Recognition of a YCII-related domain by a nanobody

A lysine on one helix of the target, a YCII-related domain-containing protein, was the most distinctive residue of the site: the nanobody's CDR2 met it with both acidic and nonpolar side chains. Beyond it lay an alanine-rich helix end, a loop and a strand, with a second helix alongside. Structures and outcomes alike were computed, with each verdict resting on a modelled interface and not on an assay.

Target sequence: MTVFAVEYVYAANSTETRNEVRPAHREWTGSLAQDGVIVASGPYGDGAGALLIFAASDEAALNSILKQDPFAAAGVIAGTRITEWSPVTGMLAGLAA

Starting nanobody: DVQLVESGGGLVQAGGSLRLSCAASGFTDDYLVSYWGRQAPGKGREWVSGIFADDGVTAYASSVKGRFTISRDNAKNTLYLQMNNLKPEDTALYYCVKLETSGSNDYFSGDMEKYWGQGTQVTVSS

Structure prediction before any mutation:
């Protein structure tokens, strides 16, 4: 099992649409958190994006999961960066082991 | 001149079904996502269901999952919402949305153009 840091960049004119979609998005993230697929997620403090920490078998499996995000299906994500992450210090240390 | 025209709404009893249509015209560019939203009286707009242009993958709000089905007919440039087992809380103005990117090939591109129609009313009586 591999841990991924996923960063969203929201489209500049997306605030109203994101407000519409946010309840569905939160249900999606909540369900994945219950399943242990999302380790943590939340918006950045500036409101321009979000960080999501995923456990997935590989990047292809992760991309399939991400396409189910209501934010993606509503077109509000301007960019996604997916990076394999090996936390070595802190409460999540050894998660990817 | 881009136009989206919704139809198929009406008055239906709880437990009933309706099929909404959204006819699109005037689009000359690729689009990434189409979706249905709704707005109940006195409430904010709510995303209901979306479909990706490239592979037809669908996503649903939990309140409608298992009851509503989004689909499209690319030959007719038409988006559909099949609504089954309707409940009074489904009463709303339903509108379709299309998002169009300017020259980008990434469905996560910024600066997307958003188009929507006037909507079609669905009223579910108890």

Numbering ran sequentially along each chain, not by an antibody scheme. The lysine, target K67, formed salt bridges with binder D54 and D55 and lay against binder F52 and V57. In the nanobody's framework, W47 covered target V21, A24, P70 and A73, while CDR3 reached toward target N13, T17 and the stretch from G75 to G79. Each mutant was made from the best design so far, the current lead, and compared with it.

1. G50A/A59M changed CDR2, where G50 had grazed target A73 and A59 had grazed target Q68 and A73. The bottom line was predicted binding about unchanged, and the starting design remained the lead. M59 settled against target Q68, P70 and A73, but the hydrogen bond from the binder's T58 backbone to target Q68 disappeared, as did binder F52's contact with target A72. Gains and losses may have cancelled.

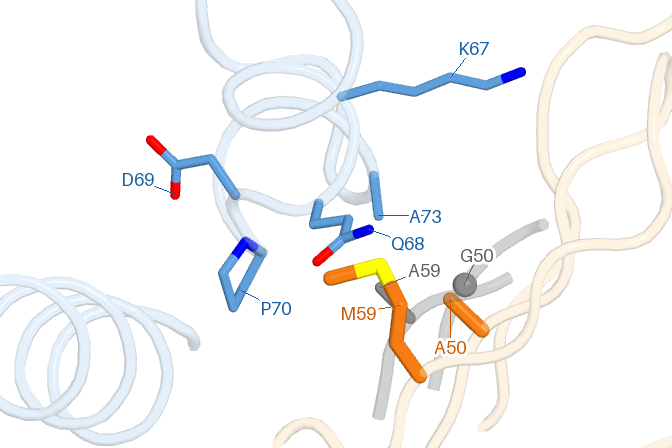
G50A/A59M is shown near target Q68, P70 and A73, with old side chains gray, new ones orange and target residues blue. These views use one predicted model apiece and draw its polar contacts as dashes; some don't hold up in repeat predictions, and the text doesn't count them.

2. F52N/S109E replaced the CDR2 ring that rested on target K67, A72 and A73, and a CDR3 serine at the fringe of target A78. The predicted binding outlook was strongly negative. The mutant could not be placed reliably on the target. A small amide probably made a poor substitute for a broad nonpolar ring, although the added charge may also have mattered.

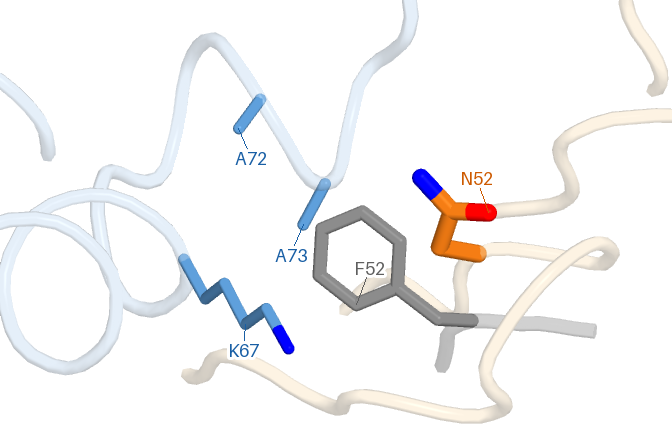
F52N is shown beside target K67, A72 and A73.

3. F52L/K114P changed the same ring along with the CDR3 lysine that hydrogen-bonded to target T17. Following these changes, the nanobody was predicted to bind far more weakly. No dependable complex emerged. Leucine kept the hydrophobicity without the flat face, and proline removed a hydrogen-bond donor while constraining the backbone, so either could have been responsible.

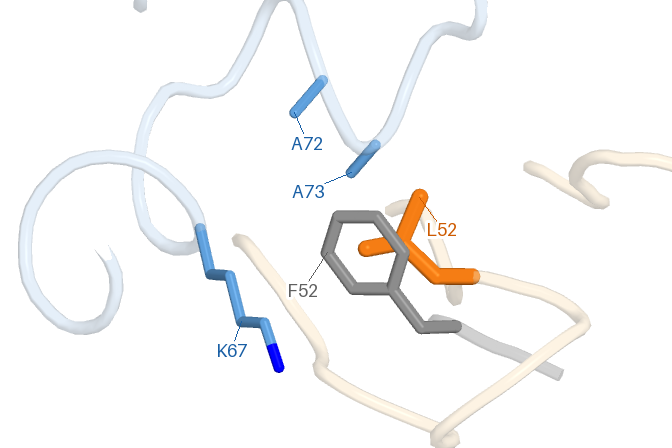
F52L is shown with target K67, A72 and A73.

4. Y35L/F52R exchanged the CDR1 tyrosine lying against target A74, together with the ring beside target K67. This mutant was predicted to bind much less strongly than the current lead. Its position on the target was uncertain. Losing both rings may have left the target's alanines poorly covered, and arginine would have brought a positive charge near the lysine.

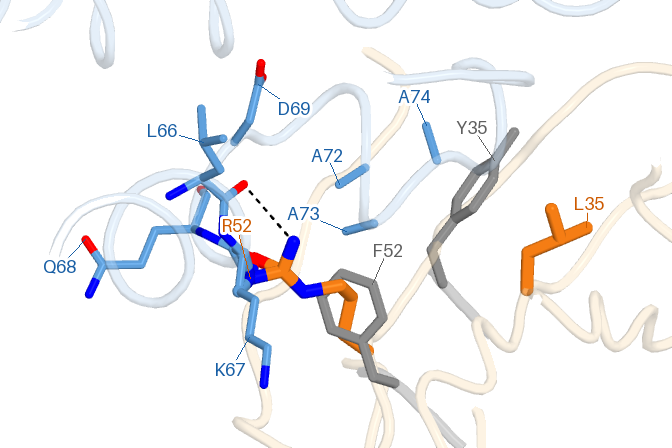
Y35L/F52R is shown near target K67, A72, A73 and A74.

5. Y35P/T58V altered the tyrosine on target A74 and the CDR2 threonine whose backbone bonded to target Q68. Predicted affinity after these changes was sharply reduced. With no trustworthy arrangement to inspect, the cause remained open, but proline tends to disrupt a strand and may have distorted the binding face.

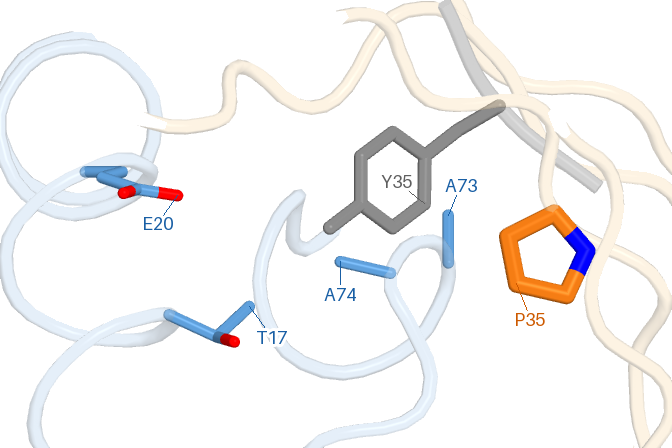
Y35P is shown with target T17, E20, A73 and A74.

6. D55Y/F108Y placed tyrosines at an aspartate paired with target K67 and at a CDR3 phenylalanine lying along target I77, A78 and G79. The bottom line was far poorer predicted binding. The model did not settle on a complex. Trading the lysine's charge partner for a bulky neutral ring was a plausible cause.

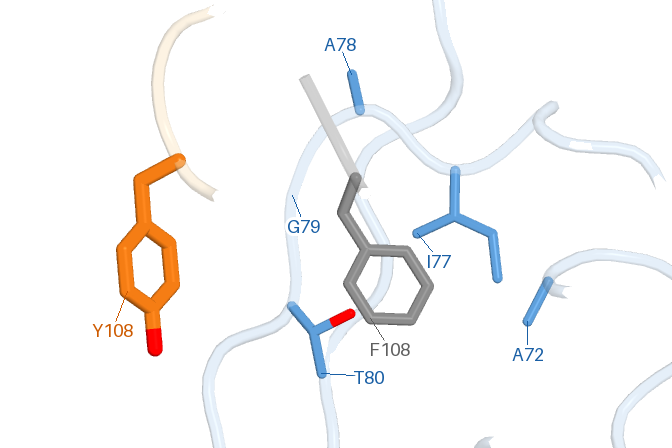
F108Y is shown near target I77, A78 and G79, with the mutant laid onto the earlier design's pose.

7. V33I/F108Y combined the same CDR3 change with enlargement of a CDR1 valine that touched target A73 and A74. The predicted binding outlook was positive, and the mutant became the current lead. I33 rested on target A73 and Y108 on target I77, while the binder's T58 lost its bond to target Q68. These sparser contacts did not explain the gain, but the result pointed to D55Y as the likelier liability in the previous mutant.

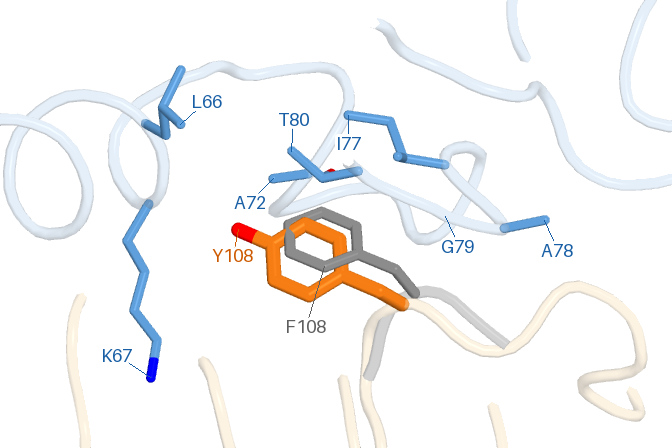
F108Y is shown beside target I77, A78, G79 and T80.

8. D111E/M112Y changed neighbours in CDR3: an aspartate with no lasting target contact and a methionine against target G75. Following these changes, the nanobody was expected to bind far more weakly. E111 remained unengaged and Y112 only brushed target A11 and G75. Binder K114 gained a salt bridge to target E20, but binder D54 lost its bridge to target K67. A rigid ring probably fitted less well than the flexible methionine.

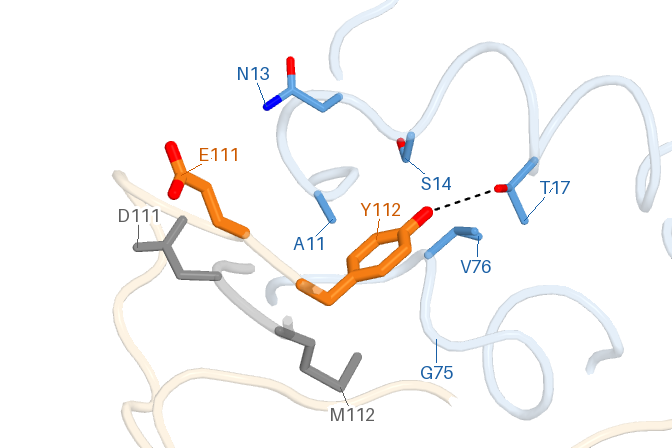
D111E/M112Y is shown near target A11, N13, G75 and V76.

9. L99V/T101Y altered a CDR3 leucine that skimmed target A74 and G75 and a threonine that made no consistent contact. The mutant was predicted to bind much more strongly than the current lead, and replaced it. V99 packed against target G75, while Y101 lay on target A11 and A78 and hydrogen-bonded to the backbone of G75 and I77. The bond from binder T58 to target Q68 also returned. Tyrosine seemed well suited to a surface whose small side chains left the backbone accessible, though its share of the gain was not isolated.

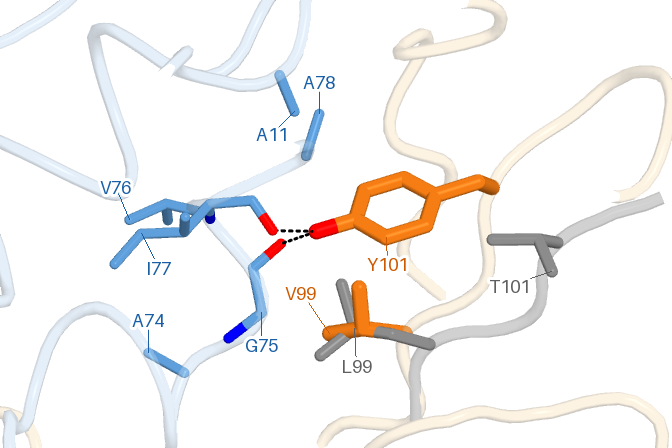
L99V/T101Y is shown near target A11, G75, I77 and A78, with the old binder laid onto the new pose.

10. G50V/M112L changed the glycine close to target A73 and the methionine, which now lay against target S14, T17 and V76 and bonded through its backbone to A12 and N13. Predicted affinity was greatly reduced. No reliable binding geometry was found. Valine may have crowded a position where alanine had been tolerated, or branched leucine may have fitted the methionine's space poorly.

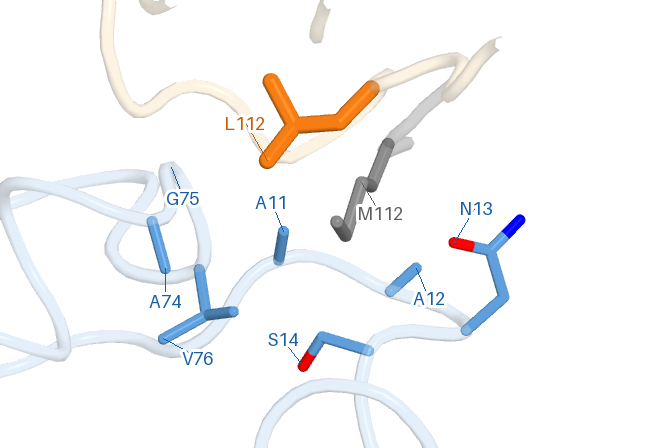
M112L is shown near target A12, N13, S14 and V76, with the mutant laid onto the earlier design's pose.

11. F52Q/Y101V replaced the ring on target K67, A72 and A73 and the tyrosine spanning target A11 and A78. The bottom line was poorer predicted binding. Q52 hydrogen-bonded to the backbone of target K67 but gave up the ring's packing, and V101 had no stable contact. The new polar interaction apparently could not repay what the rings had supplied.

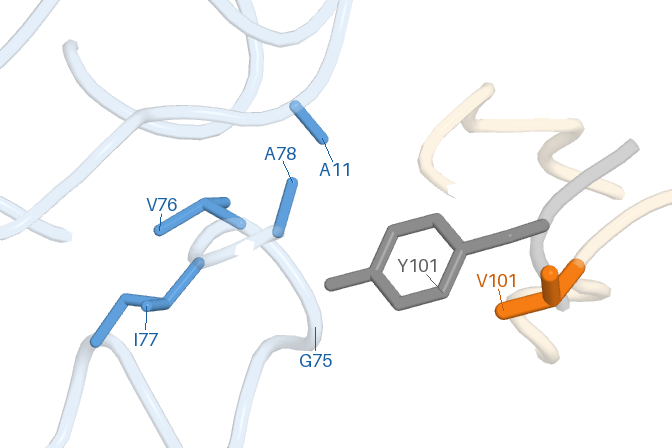
Y101V is shown with target A11, G75, I77 and A78.

12. F52Y/Y107G added a hydroxyl to the ring beside target K67 and removed a CDR3 side chain resting on target G79. The predicted binding outlook was favourable, and both changes were carried forward. Y52 kept its packing on target K67, A72 and A73 and added hydrogen bonds to the backbone of K67 and A73, whereas G107 only grazed target V9, A78 and G79. Bonding without sacrificing the ring was a likely benefit, although glycine may also have relaxed CDR3.

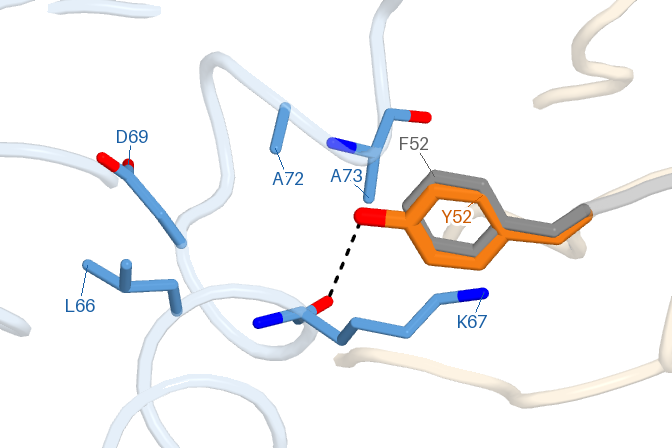
F52Y is shown beside target K67, A72 and A73.

13. Y101Q/M112K changed the tyrosine bonded to target G75 and I77 and the methionine seated against target S14, T17 and V76. This mutant was expected to bind less strongly than the current lead. Q101 found no steady partner, K112 made only glancing contacts, and binder K114 lost its salt bridge to target E20. The more polar side chains probably suited these largely nonpolar patches less well.

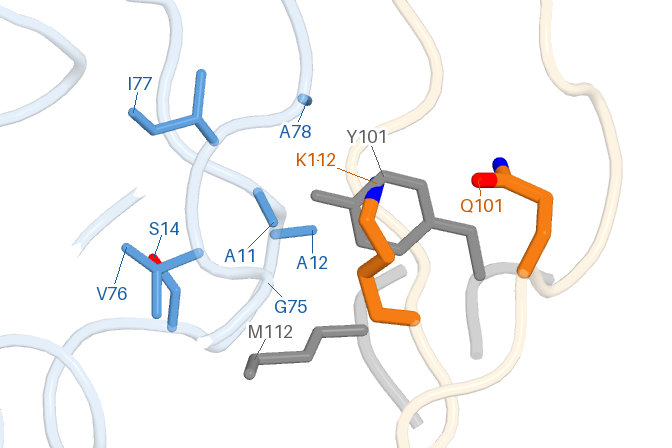
Y101Q/M112K is shown near target A11, S14, G75, V76 and I77.

14. Y35W/K114R enlarged the ring on target A74 and exchanged the lysine that bonded to target T17 and paired with E20. Predicted affinity was essentially unchanged, so the current lead stood. W35 touched target T17 and A74 and bonded to the A74 backbone. R114 lay against target S14 and T17 and bonded to the N13 backbone. Losses, including the bridge to target E20 and binder Y101's bond to target G75, seemed to offset these gains.

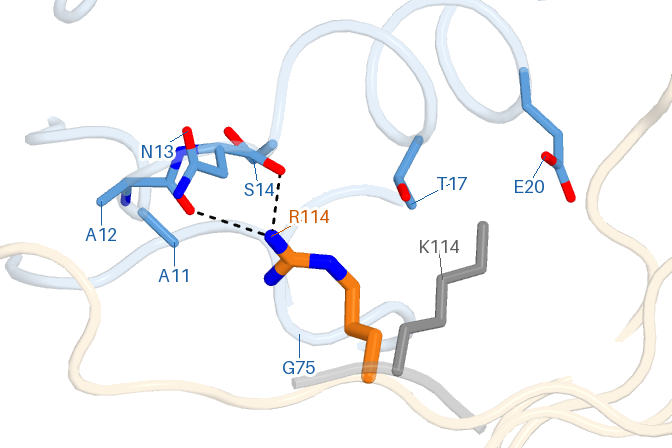
K114R is shown with target N13, S14, T17 and E20.

15. D55N/G107A neutralised a charge partner of target K67 and added a methyl group to the glycine near target V9, A78 and G79. The bottom line was weaker predicted binding. N55 scarcely reached the lysine, binder D54 also lost its salt bridge, and A107 made no persistent contact. Because asparagine nearly matches aspartate in shape, lost charge was a likely cause, though reduced loop flexibility remained possible.

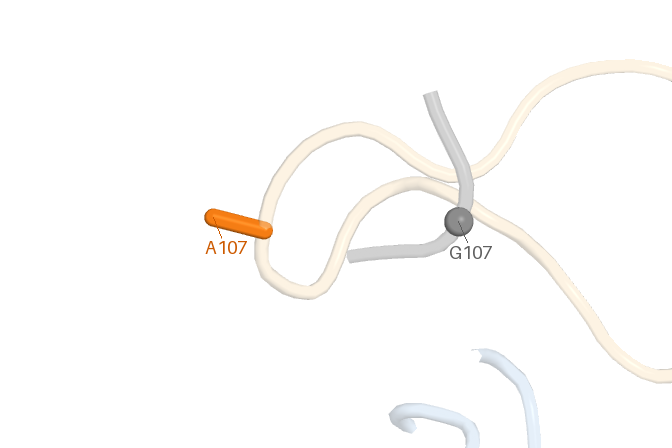
G107A is shown with the old binder laid onto the new pose and no target residue close enough to be drawn.

16. V99E/G110K put charges at CDR3 positions in light contact with the target, V99 with target A74 and G75 and G110 with target A11 and A12. The computed binding outlook was strongly negative. Neither new side chain formed a salt bridge to the target. Binder Y101 lost its bond to target G75, and binder M112 slipped off target S14 and T17. Unpaired charges, which are costly to withdraw from water, may have unsettled the loop.

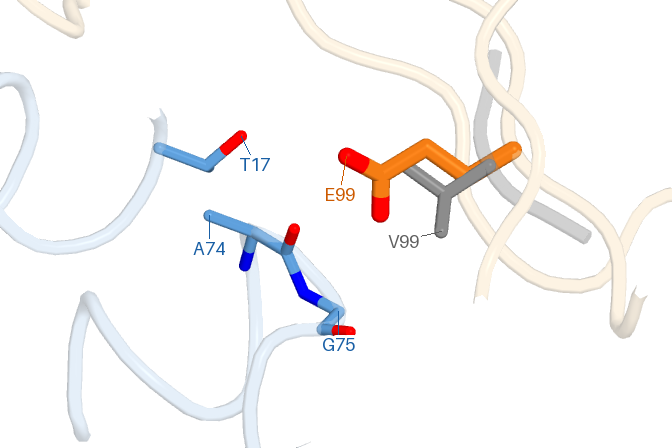
V99E is shown near target T17, A74 and G75.

17. Y52L/M112V replaced the tyrosine bonded to target K67 and A73 and shortened the methionine on target S14, T17 and V76. Following these changes, the nanobody was predicted to bind far more weakly. L52 preserved the packing but not the hydrogen bonds, and binder D54, T58 and A59 lost interactions with target K67 and Q68. V112 retained the backbone bond to target N13 but packed against A11 instead. Hydrophobicity alone appeared insufficient to preserve the fit.

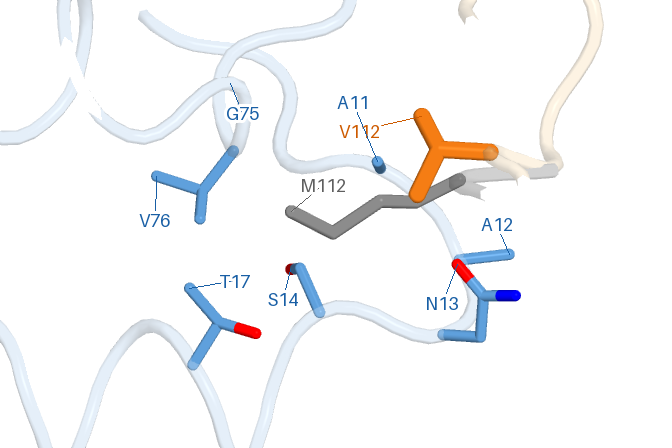
M112V is shown with target A11, N13, S14, T17 and V76.

18. Y52I/Y101A removed the tyrosines that bonded to the target's backbone, one at K67 and A73 and the other at G75 and I77. The mutant was predicted to bind much less strongly than the current lead. I52 touched only target A72 and A73, A101 was disengaged, and binder D54 and T58 lost their links to target K67 and Q68. The replacements probably lacked both the reach and the hydroxyl groups these sites favoured.

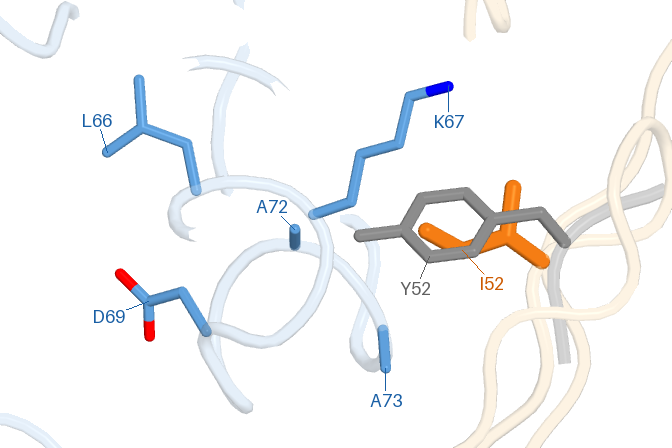
Y52I is shown beside target K67, A72 and A73.

19. V57P/G110A changed the CDR2 valine against target K67 and the glycine bordering target A11 and A12. Predicted affinity was reduced, and the current lead was kept. P57 still touched the lysine and A110 gained a backbone-to-backbone hydrogen bond with target A12, but binder D54 lost its salt bridge. Proline may have shifted CDR2 enough to outweigh the new bond.

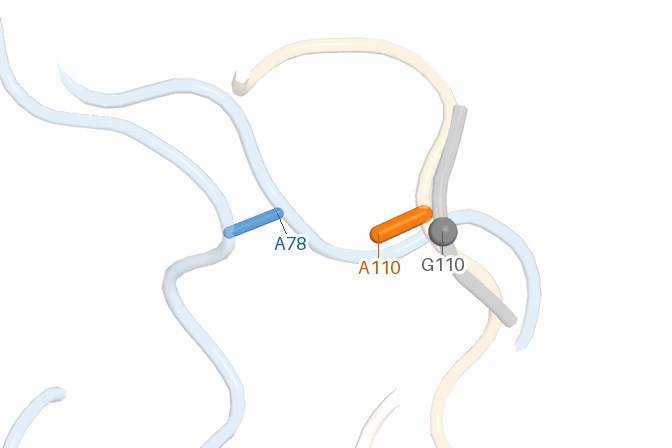
G110A is shown with target A78.

The best design was mutant 12, which carried V33I/F52Y/L99V/T101Y/Y107G/F108Y and was predicted to bind far more strongly than the starting nanobody.

Final sequence: DVQLVESGGGLVQAGGSLRLSCAASGFTDDYLISYWGRQAPGKGREWVSGIYADDGVTAYASSVKGRFTISRDNAKNTLYLQMNNLKPEDTALYYCVKVEYSGSNDGYSGDMEKYWGQGTQVTVSS

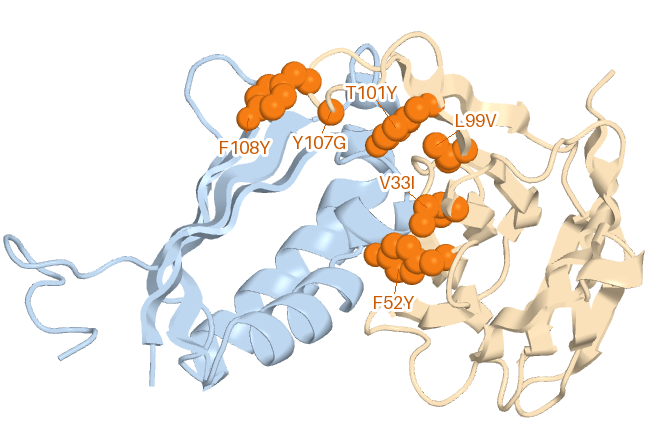
The whole final complex is shown with the target pale blue, the binder pale orange and the side chains that differ from the start as orange spheres.

The predictions favoured a binder that covered the target's small side chains and hydrogen-bonded to the backbone between them. Tyrosine did both at binder position 52, against target K67, A72 and A73, and at position 101, against target A11 and the stretch from G75 to A78. They also favoured aspartates at binder 54 and 55 around target K67, and a flexible, unbranched methionine at 112 against target S14, T17 and V76. Supporting these in the binder were an aromatic ring at 35, aliphatic residues at 33 and 99, and small residues at 50, 107 and 110. Framework W47 supplied broad packing but was never varied.

Since changes always came in pairs, each single-position preference remained an inference. On that footing, the things to avoid in the binder were nonaromatic residues at 35, 52 or 101, loss of the charge at 55, replacement of M112, unpaired charges at 99 or 110, and proline at the contact positions 35, 57 and 114.